# Nanobody substitutions against a Myxococcales arsenate reductase family protein

Target, an arsenate reductase family protein from a Myxococcales bacterium: MITLYGIPNCGSVKKAKDWLKDKGIDFQEVNWKKRPITRSEMSRFVEVKGLDVILNRRGMTWRKLGLKDQNLSPGELLDQLLEHQGLMKRPVIDKGGALIVGYDADAYEDFF

Starting nanobody, numbered sequentially rather than by an antibody scheme: EVQLVESGGGLVQAGGSLRLSCVASGIISSSNALAWYRQPPGNERDWVATIEGGYTIYADSVKGRFTVSRDNAKNTLYLQMNSLEPEDTATYYCWDITLDIWGQGTLVTVSS

Structure prediction before any mutation:
Amino acid sequence: MITLYGIPNCGSVKKAKDWLKDKGIDFQEVNWKKRPITRSEMSRFVEVKGLDVILNRRGMTWRKLGLKDQNLSPGELLDQLLEHQGLMKRPVIDKGGALIVGYDADAYEDFF
Amino acid sequence: EVQLVESGGGLVQAGGSLRLSCVASGIISSSNALAWYRQPPGNERDWVATIEGGYTIYADSVKGRFTVSRDNAKNTLYLQMNSLEPEDTATYYCWDITLDIWGQGTLVTVSS
Repeated sequence: MITLYGIPNCGSVKKAKDWLKDKGIDFQEVNWKKRPITRSEMSRFVEVKGLDVILNRRGMTWRKLGLKDQNLSPGELLDQLLEHQGLMKRPVIDKGGALIVGYDADAYEDFF
Repeated sequence: EVQLVESGGGLVQAGGSLRLSCVASGIISSSNALAWYRQPPGNERDWVATIEGGYTIYADSVKGRFTVSRDNAKNTLYLQMNSLEPEDTATYYCWDITLDIWGQGTLVTVSS
């Protein structure tokens, strides 16, 4: 089972979906605006990839919340991710427990 | 087979309060992600709140007014709705996200 987590109006998400469709790869899509990522799912993403990979420190949500200057612990950052899921890099794709984050066509060739 | 049954809906005046219940027919793990959704007349279902292992997250439109909780001993999920507005009028559904099981819904009507 392949599951893609993201929002539909994101360029990286569109590129990832187009790549999967062009390769004939079936997947389920989770739009976190309609179904928030659960605590279990987000905790696993962070455990597998680490906060530095999962957090989008270049995004608008990160800047709006002023998180750069708050010196938050890893647990506090996870709480922020759960509260404001726009902090997550997109997409996150789960292939049978293995994760890939963001869109990178070369990395996708090795991963899928 | 676990089934979810909502109750507690009804007619209430703006500014009033209601408490919804969602009773499971069998034991549901305390770690399951449980959610409330609502479907306003003629609209899609919208996410309201999620509880997972005591961790709670709310839609912006209901923060500060609604509280989700559960009583594991009674296999019951609750939604306390305060300061109700006509825009809160909807059929409210509970969903066990982990098991992918929906209740039948309970209608809440908020009159102005």

All structures and binding changes here were computed predictions, and none was measured.

## Y55L, I57L and I97E

The first variant replaced Tyr55 and Ile57 in the binder's CDR2 and Ile97 in CDR3. The starting design could not be placed reliably on the target, so these residues had no known partners. The variant's predicted grip was looser than before. Its placement was also uncertain, leaving no contacts to explain the loss.

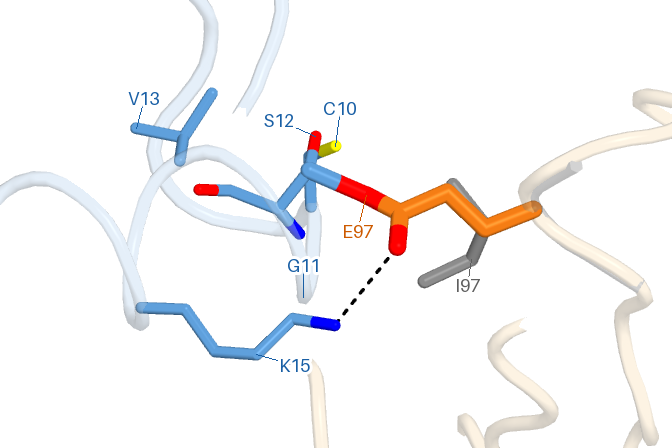
I97E (old side chain gray, new orange, target blue) with target Cys10, Ser12 and Lys15, the old binder laid onto the new pose. Here and below, any dashes link polar atoms that lie close in one sampled model; the text goes by what most predictions agree on, which may be fewer bonds.

## Y55L, W95E and I97Q

This variant paired leucine at 55 with polar replacements for CDR3's Trp95 and Ile97, all at positions without established contacts. The binder's predicted affinity fell. The binding mode stayed unresolved, and the cost could not be assigned to any one substitution.

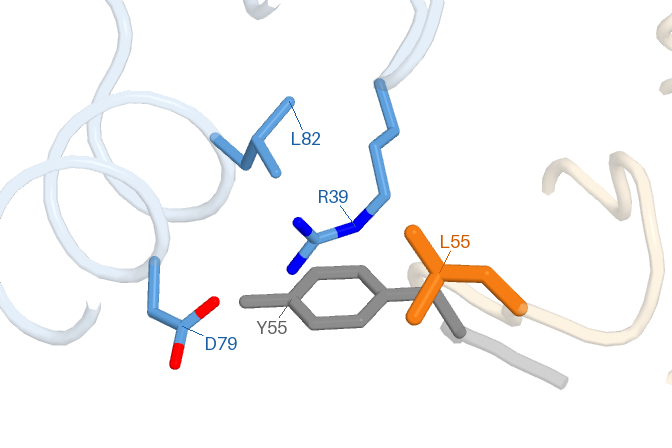
Y55L with target Arg39, Asp79 and Leu82.

## I57V

Binder Ile57, whose partners were still unknown, was shortened by one carbon. Modelled binding went down. With no trustworthy complex, the reason was unclear, and the starting design remained the running best.

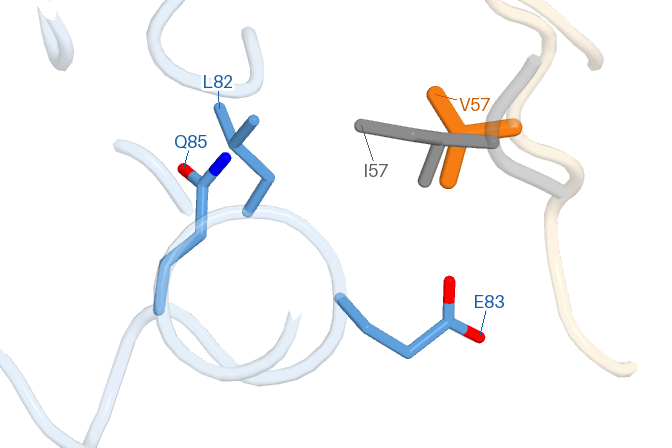
I57V with target Leu82, Glu83 and Gln85.

## Y55W

Binder Tyr55, likewise without defined contacts, became tryptophan. The predicted outcome was a large gain, and this variant became the running best.

A credible complex now emerged, with Trp55 lying against target Thr38, in a loop, and Arg39 and Leu82, in helices. The broad indole ring probably bridged the threonine methyl, the arginine's aliphatic stem and the leucine, covering enough nonpolar surface to settle the binder in one orientation.

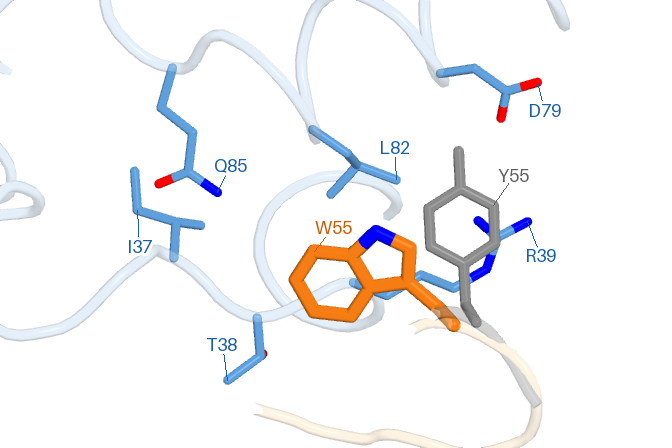
Y55W with target Thr38, Arg39 and Leu82.

## E52W and W55Q

In CDR2, Glu52 had hydrogen-bonded to the backbone of target Arg39 and Ser40 and to the serine side chain, while also resting against Arg39. Trp55 had covered target Thr38, Arg39 and Leu82. Replacing both was predicted to be highly detrimental relative to the running best.

The binder no longer had a dependable position. Tryptophan cannot accept hydrogen bonds as a carboxylate does, and glutamine offers little nonpolar surface, so either change could have been responsible.

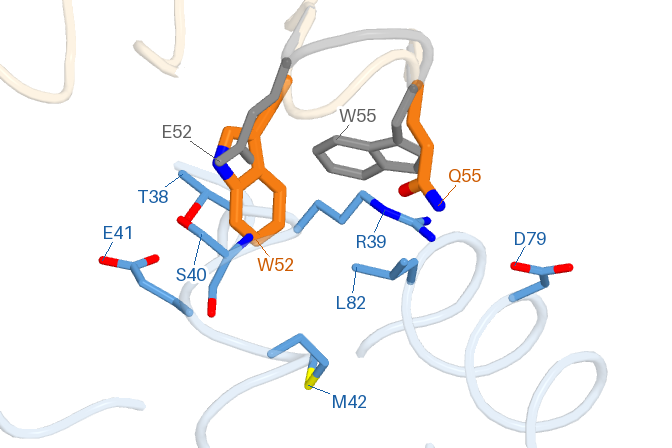
E52W and W55Q with target Thr38, Arg39, Ser40 and Leu82, the variant laid onto the earlier design's pose.

## W55E and W95Y

This variant changed Trp55, on the target's Thr38, Arg39 and Leu82 patch, and CDR3's Trp95, which had leaned on target Arg35. Its computed affinity trailed the running best by a wide margin.

Again the docking became uncertain. Glutamate might have seemed a natural partner for target Arg39, but it probably could not replace the ring's packing. The smaller aromatic at 95 may also have contributed.

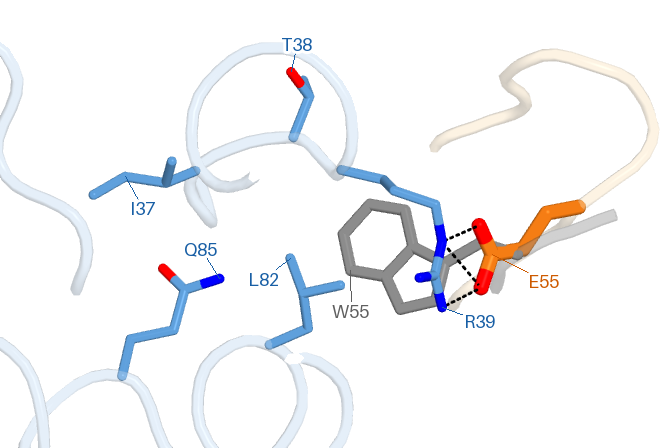
W55E with target Thr38, Arg39 and Leu82.

## G54N, I57L and D100N

Binder Ile57 had rested against target Glu83, whereas Gly54 in CDR2 and Asp100 in CDR3 had no persistent contacts. The variant's predicted grip was tighter than before, and all three substitutions were carried forward.

Leu57 kept target Glu83 and also reached Pro36. Leucine branches farther from the backbone than isoleucine, which may have brought it closer to the proline ring. Neither asparagine engaged the target, making Leu57 the most plausible contributor, although it was not tested alone.

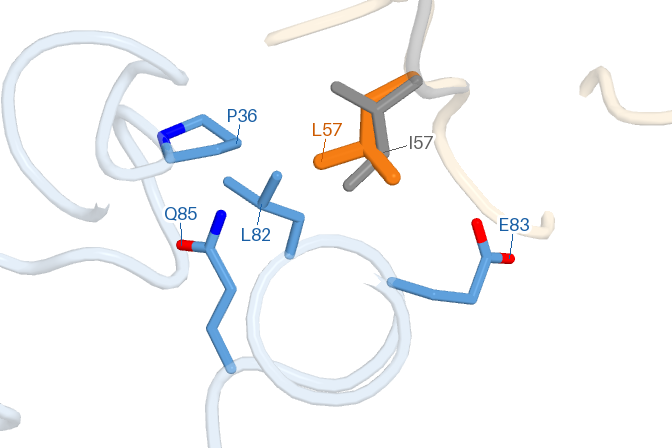
I57L with target Pro36, Leu82 and Glu83.

## T56P and I97V

Binder Thr56 had made no lasting contact, while Ile97 had lain against target Arg35 and Thr38. With these substitutions, predicted affinity fell sharply.

Val97 retained only target Arg35, and binder Trp55 also lost Thr38. Pro56 made no regular contact, but its rigid backbone may have displaced the neighboring tryptophan. The shorter valine and a distorted CDR2 were both plausible causes.

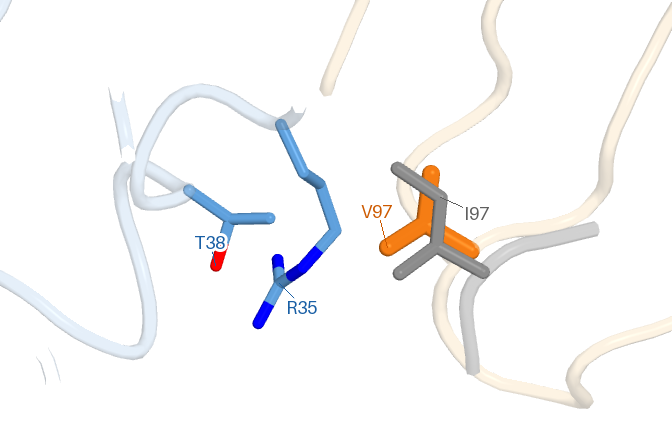
I97V with target Arg35 and Thr38.

## S31N and I97Y

Ser31 in the binder's CDR1 had no consistent partner, and Ile97 had touched target Arg35 and Thr38. Modelled binding went up, and this variant became the running best.

Tyr97 kept both contacts and added a hydrogen bond to the backbone of target Pro36, although binder Glu52 stopped packing against Arg39. Tyrosine probably suited this loop because its ring could lie along the side chains while its hydroxyl reached a backbone carbonyl. Asn31 stayed clear of the target, and its share of the gain was unknown.

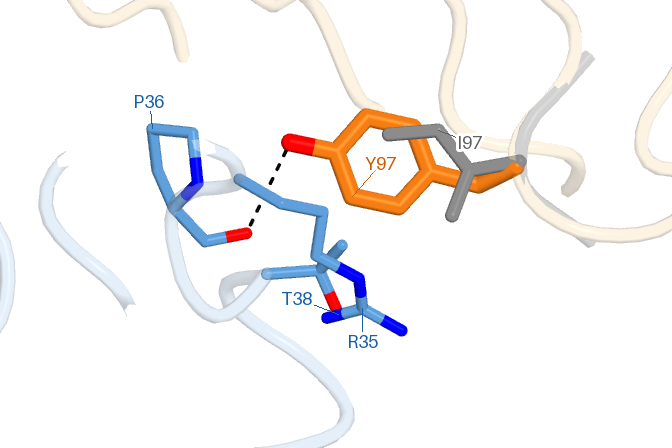
I97Y with target Arg35, Pro36 and Thr38.

## W55Y, L57I and Y97I

Three binder positions returned to their starting residues. Trp55 had touched target Thr38, Arg39 and Leu82; Leu57 had touched Pro36 and Glu83; and Tyr97 had touched Arg35 and Thr38 while bonding to Pro36. Against the running best, the predicted outcome was a large loss.

Tyr55 missed target Thr38, Ile57 only grazed Leu82 and Glu83, and Ile97 kept its packing without the hydrogen bond. Binder Glu52 regained its packing against Arg39, but the thinner contacts at the substituted positions probably outweighed this.

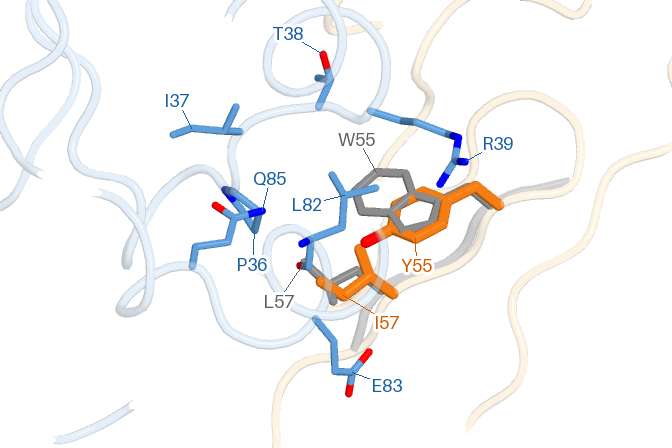
W55Y and L57I with target Pro36, Thr38, Arg39, Leu82 and Glu83.

## E52P, W55F and Y97F

These substitutions replaced Glu52, bonded to target Arg39 and Ser40; Trp55, spread over Thr38, Arg39 and Leu82; and Tyr97, set against Arg35, Pro36 and Thr38. The combination was predicted to be strongly detrimental to binding.

No reliable complex remained. Losing the carboxylate and the hydroxyl while shrinking the ring at 55 probably removed too much support, though the effects could not be separated.

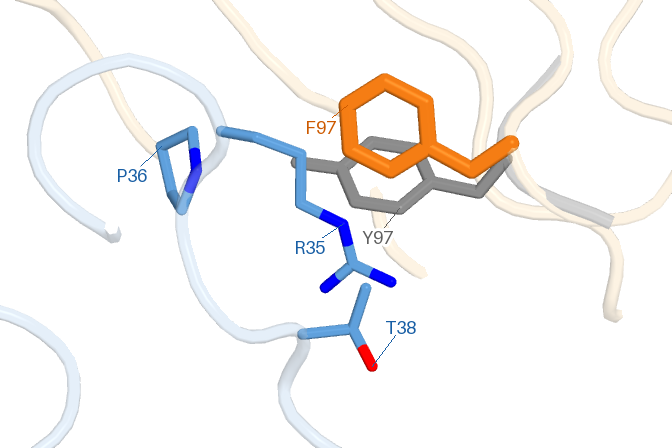
Y97F with target Arg35, Pro36 and Thr38, the variant laid onto the earlier design's pose.

## Y97V

This variant changed only Tyr97, which had lain along target Arg35 and Thr38 and bonded to the Pro36 backbone. Its computed affinity trailed that of the running best.

Val97 touched only target Arg35, and binder Glu52 again settled against Arg39. Valine's short reach and lack of a hydrogen-bond donor likely explained the loss.

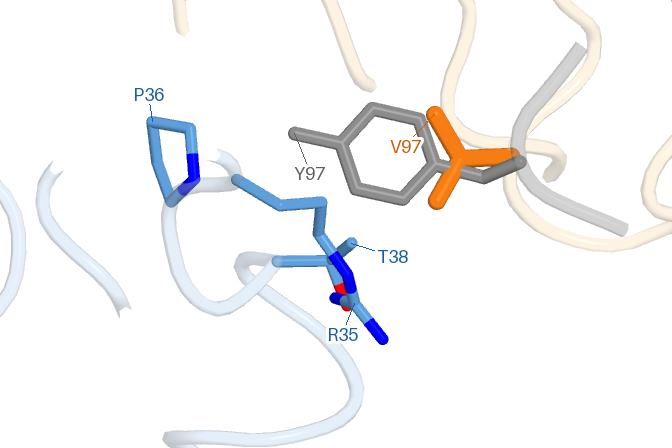
Y97V with target Arg35, Pro36 and Thr38.

## E52D, W55R and Y97N

Glu52's bonds to target Arg39 and Ser40, Trp55's patch around Leu82, and Tyr97's hold on the Arg35 to Thr38 loop were all altered together. The predicted grip was far looser than before.

The binder could not be positioned with confidence. Aspartate may have been too short to preserve the hydrogen bonds, and arginine at 55 would have put a positive charge near target Arg39, but neither explanation was isolated.

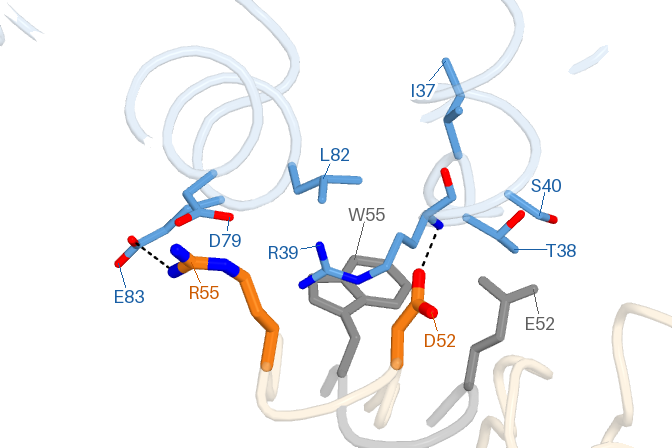
W55R and E52D with target Thr38, Arg39, Ser40 and Leu82.

## Y97N

Asparagine alone replaced Tyr97, the binder's link to target Arg35, Pro36 and Thr38. Predicted affinity fell.

Asn97 hydrogen-bonded to target Arg35 and touched Thr38, while binder Glu52 recovered its Arg39 packing. The new polar contact apparently did not compensate for the lost ring and the bond to Pro36.

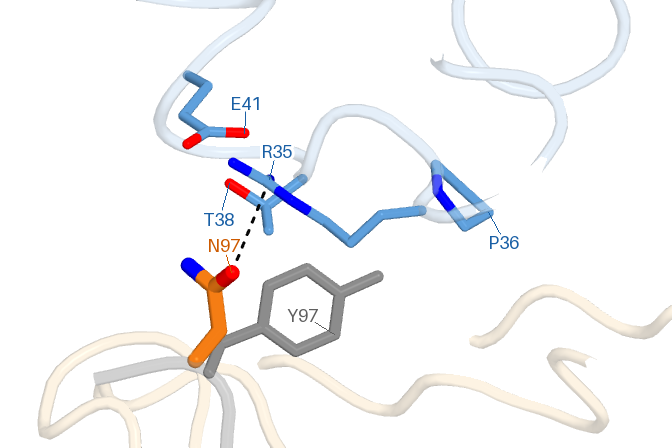
Y97N with target Arg35, Pro36 and Thr38.

## T50S, L57I and Y97F

Thr50 in CDR2 had brushed target Pro36, Leu57 had rested on Pro36 and Glu83, and Tyr97 had joined Arg35 and Thr38 packing with a bond to Pro36. With all three replaced, modelled binding went down steeply.

Ser50 had no lasting contact, and Ile57 only skimmed target Leu82, Glu83 and Gln85. Phe97 lay against Arg35, Thr38 and Glu41 but made no hydrogen bond, and binder Glu52 regained its Arg39 packing. Every substituted position had let go of target Pro36, which suggested a shared cause for the loss.

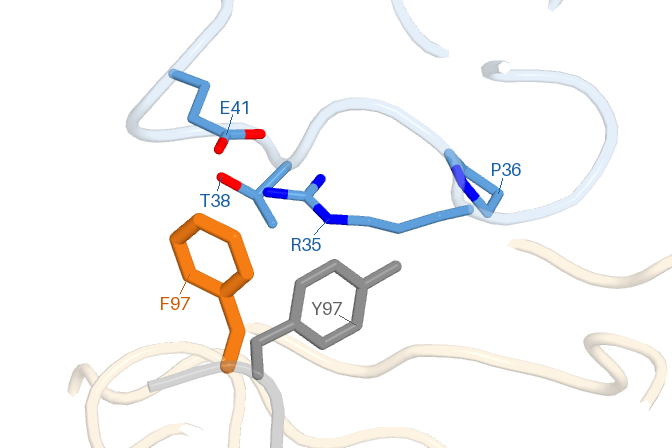
Y97F with target Arg35, Pro36, Thr38 and Glu41.

## Y97S

Serine replaced Tyr97, which had spanned target Arg35, Pro36 and Thr38. The predicted outcome was a large loss.

Ser97 made only glancing contact with target Thr38. Binder Glu52 packed against Arg39 again, but framework Tyr37 lost its hydrogen bond to the backbone of target Lys34. A hydroxyl without the ring probably could neither reach Pro36 nor fill the space, a deficit consistent with the milder losses for the somewhat larger valine and asparagine.

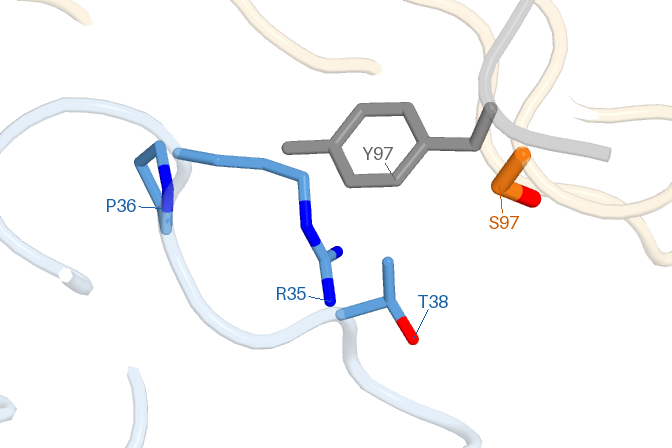
Y97S with target Arg35, Pro36 and Thr38.

## The overall best design

The best design carried S31N, G54N, Y55W, I57L, I97Y and D100N. It was predicted to bind far better than the start, with a confidently modelled interface.

Its sequence: EVQLVESGGGLVQAGGSLRLSCVASGIISSNNALAWYRQPPGNERDWVATIEGNWTLYADSVKGRFTVSRDNAKNTLYLQMNSLEPEDTATYYCWDYTLNIWGQGTLVTVSS

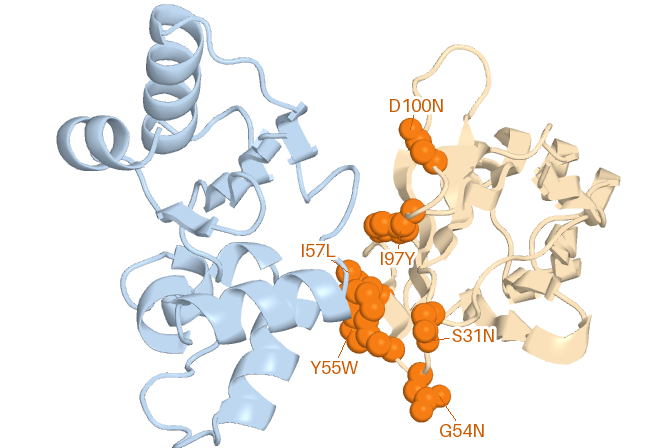
The whole final complex, target pale blue and binder pale orange, with side chains that differ from the start as orange spheres.

## What the predictions favored against this target

The modelled site joined the target's Lys34 to Thr38 loop with helical Arg39, Ser40, Leu82 and Glu83. The predictions most clearly favored tryptophan at binder position 55, covering target Thr38, Arg39 and Leu82. At 97 they favored tyrosine, which combined packing on Arg35 and Thr38 with a hydrogen bond to the Pro36 backbone.

Leucine at binder position 57 against target Pro36 and Glu83, glutamate at 52 bonding to Arg39 and Ser40, and tryptophan at 95 against Arg35 also appeared worth keeping, though that evidence came from combined substitutions. The asparagines at 31, 54 and 100 had no demonstrated role.

Untested binder residues completed the interface. Ala33 touched target Thr38, framework Trp47 touched Pro36, and Tyr37 bonded to the Lys34 backbone. Framework Glu44 and Lys63 formed salt bridges with target Lys34 and Glu83, respectively.

The predictions disfavored small side chains at 97 and, within combined variants, smaller or charged residues at 55, replacement of Glu52, proline at 56 and the loss of contact with target Pro36.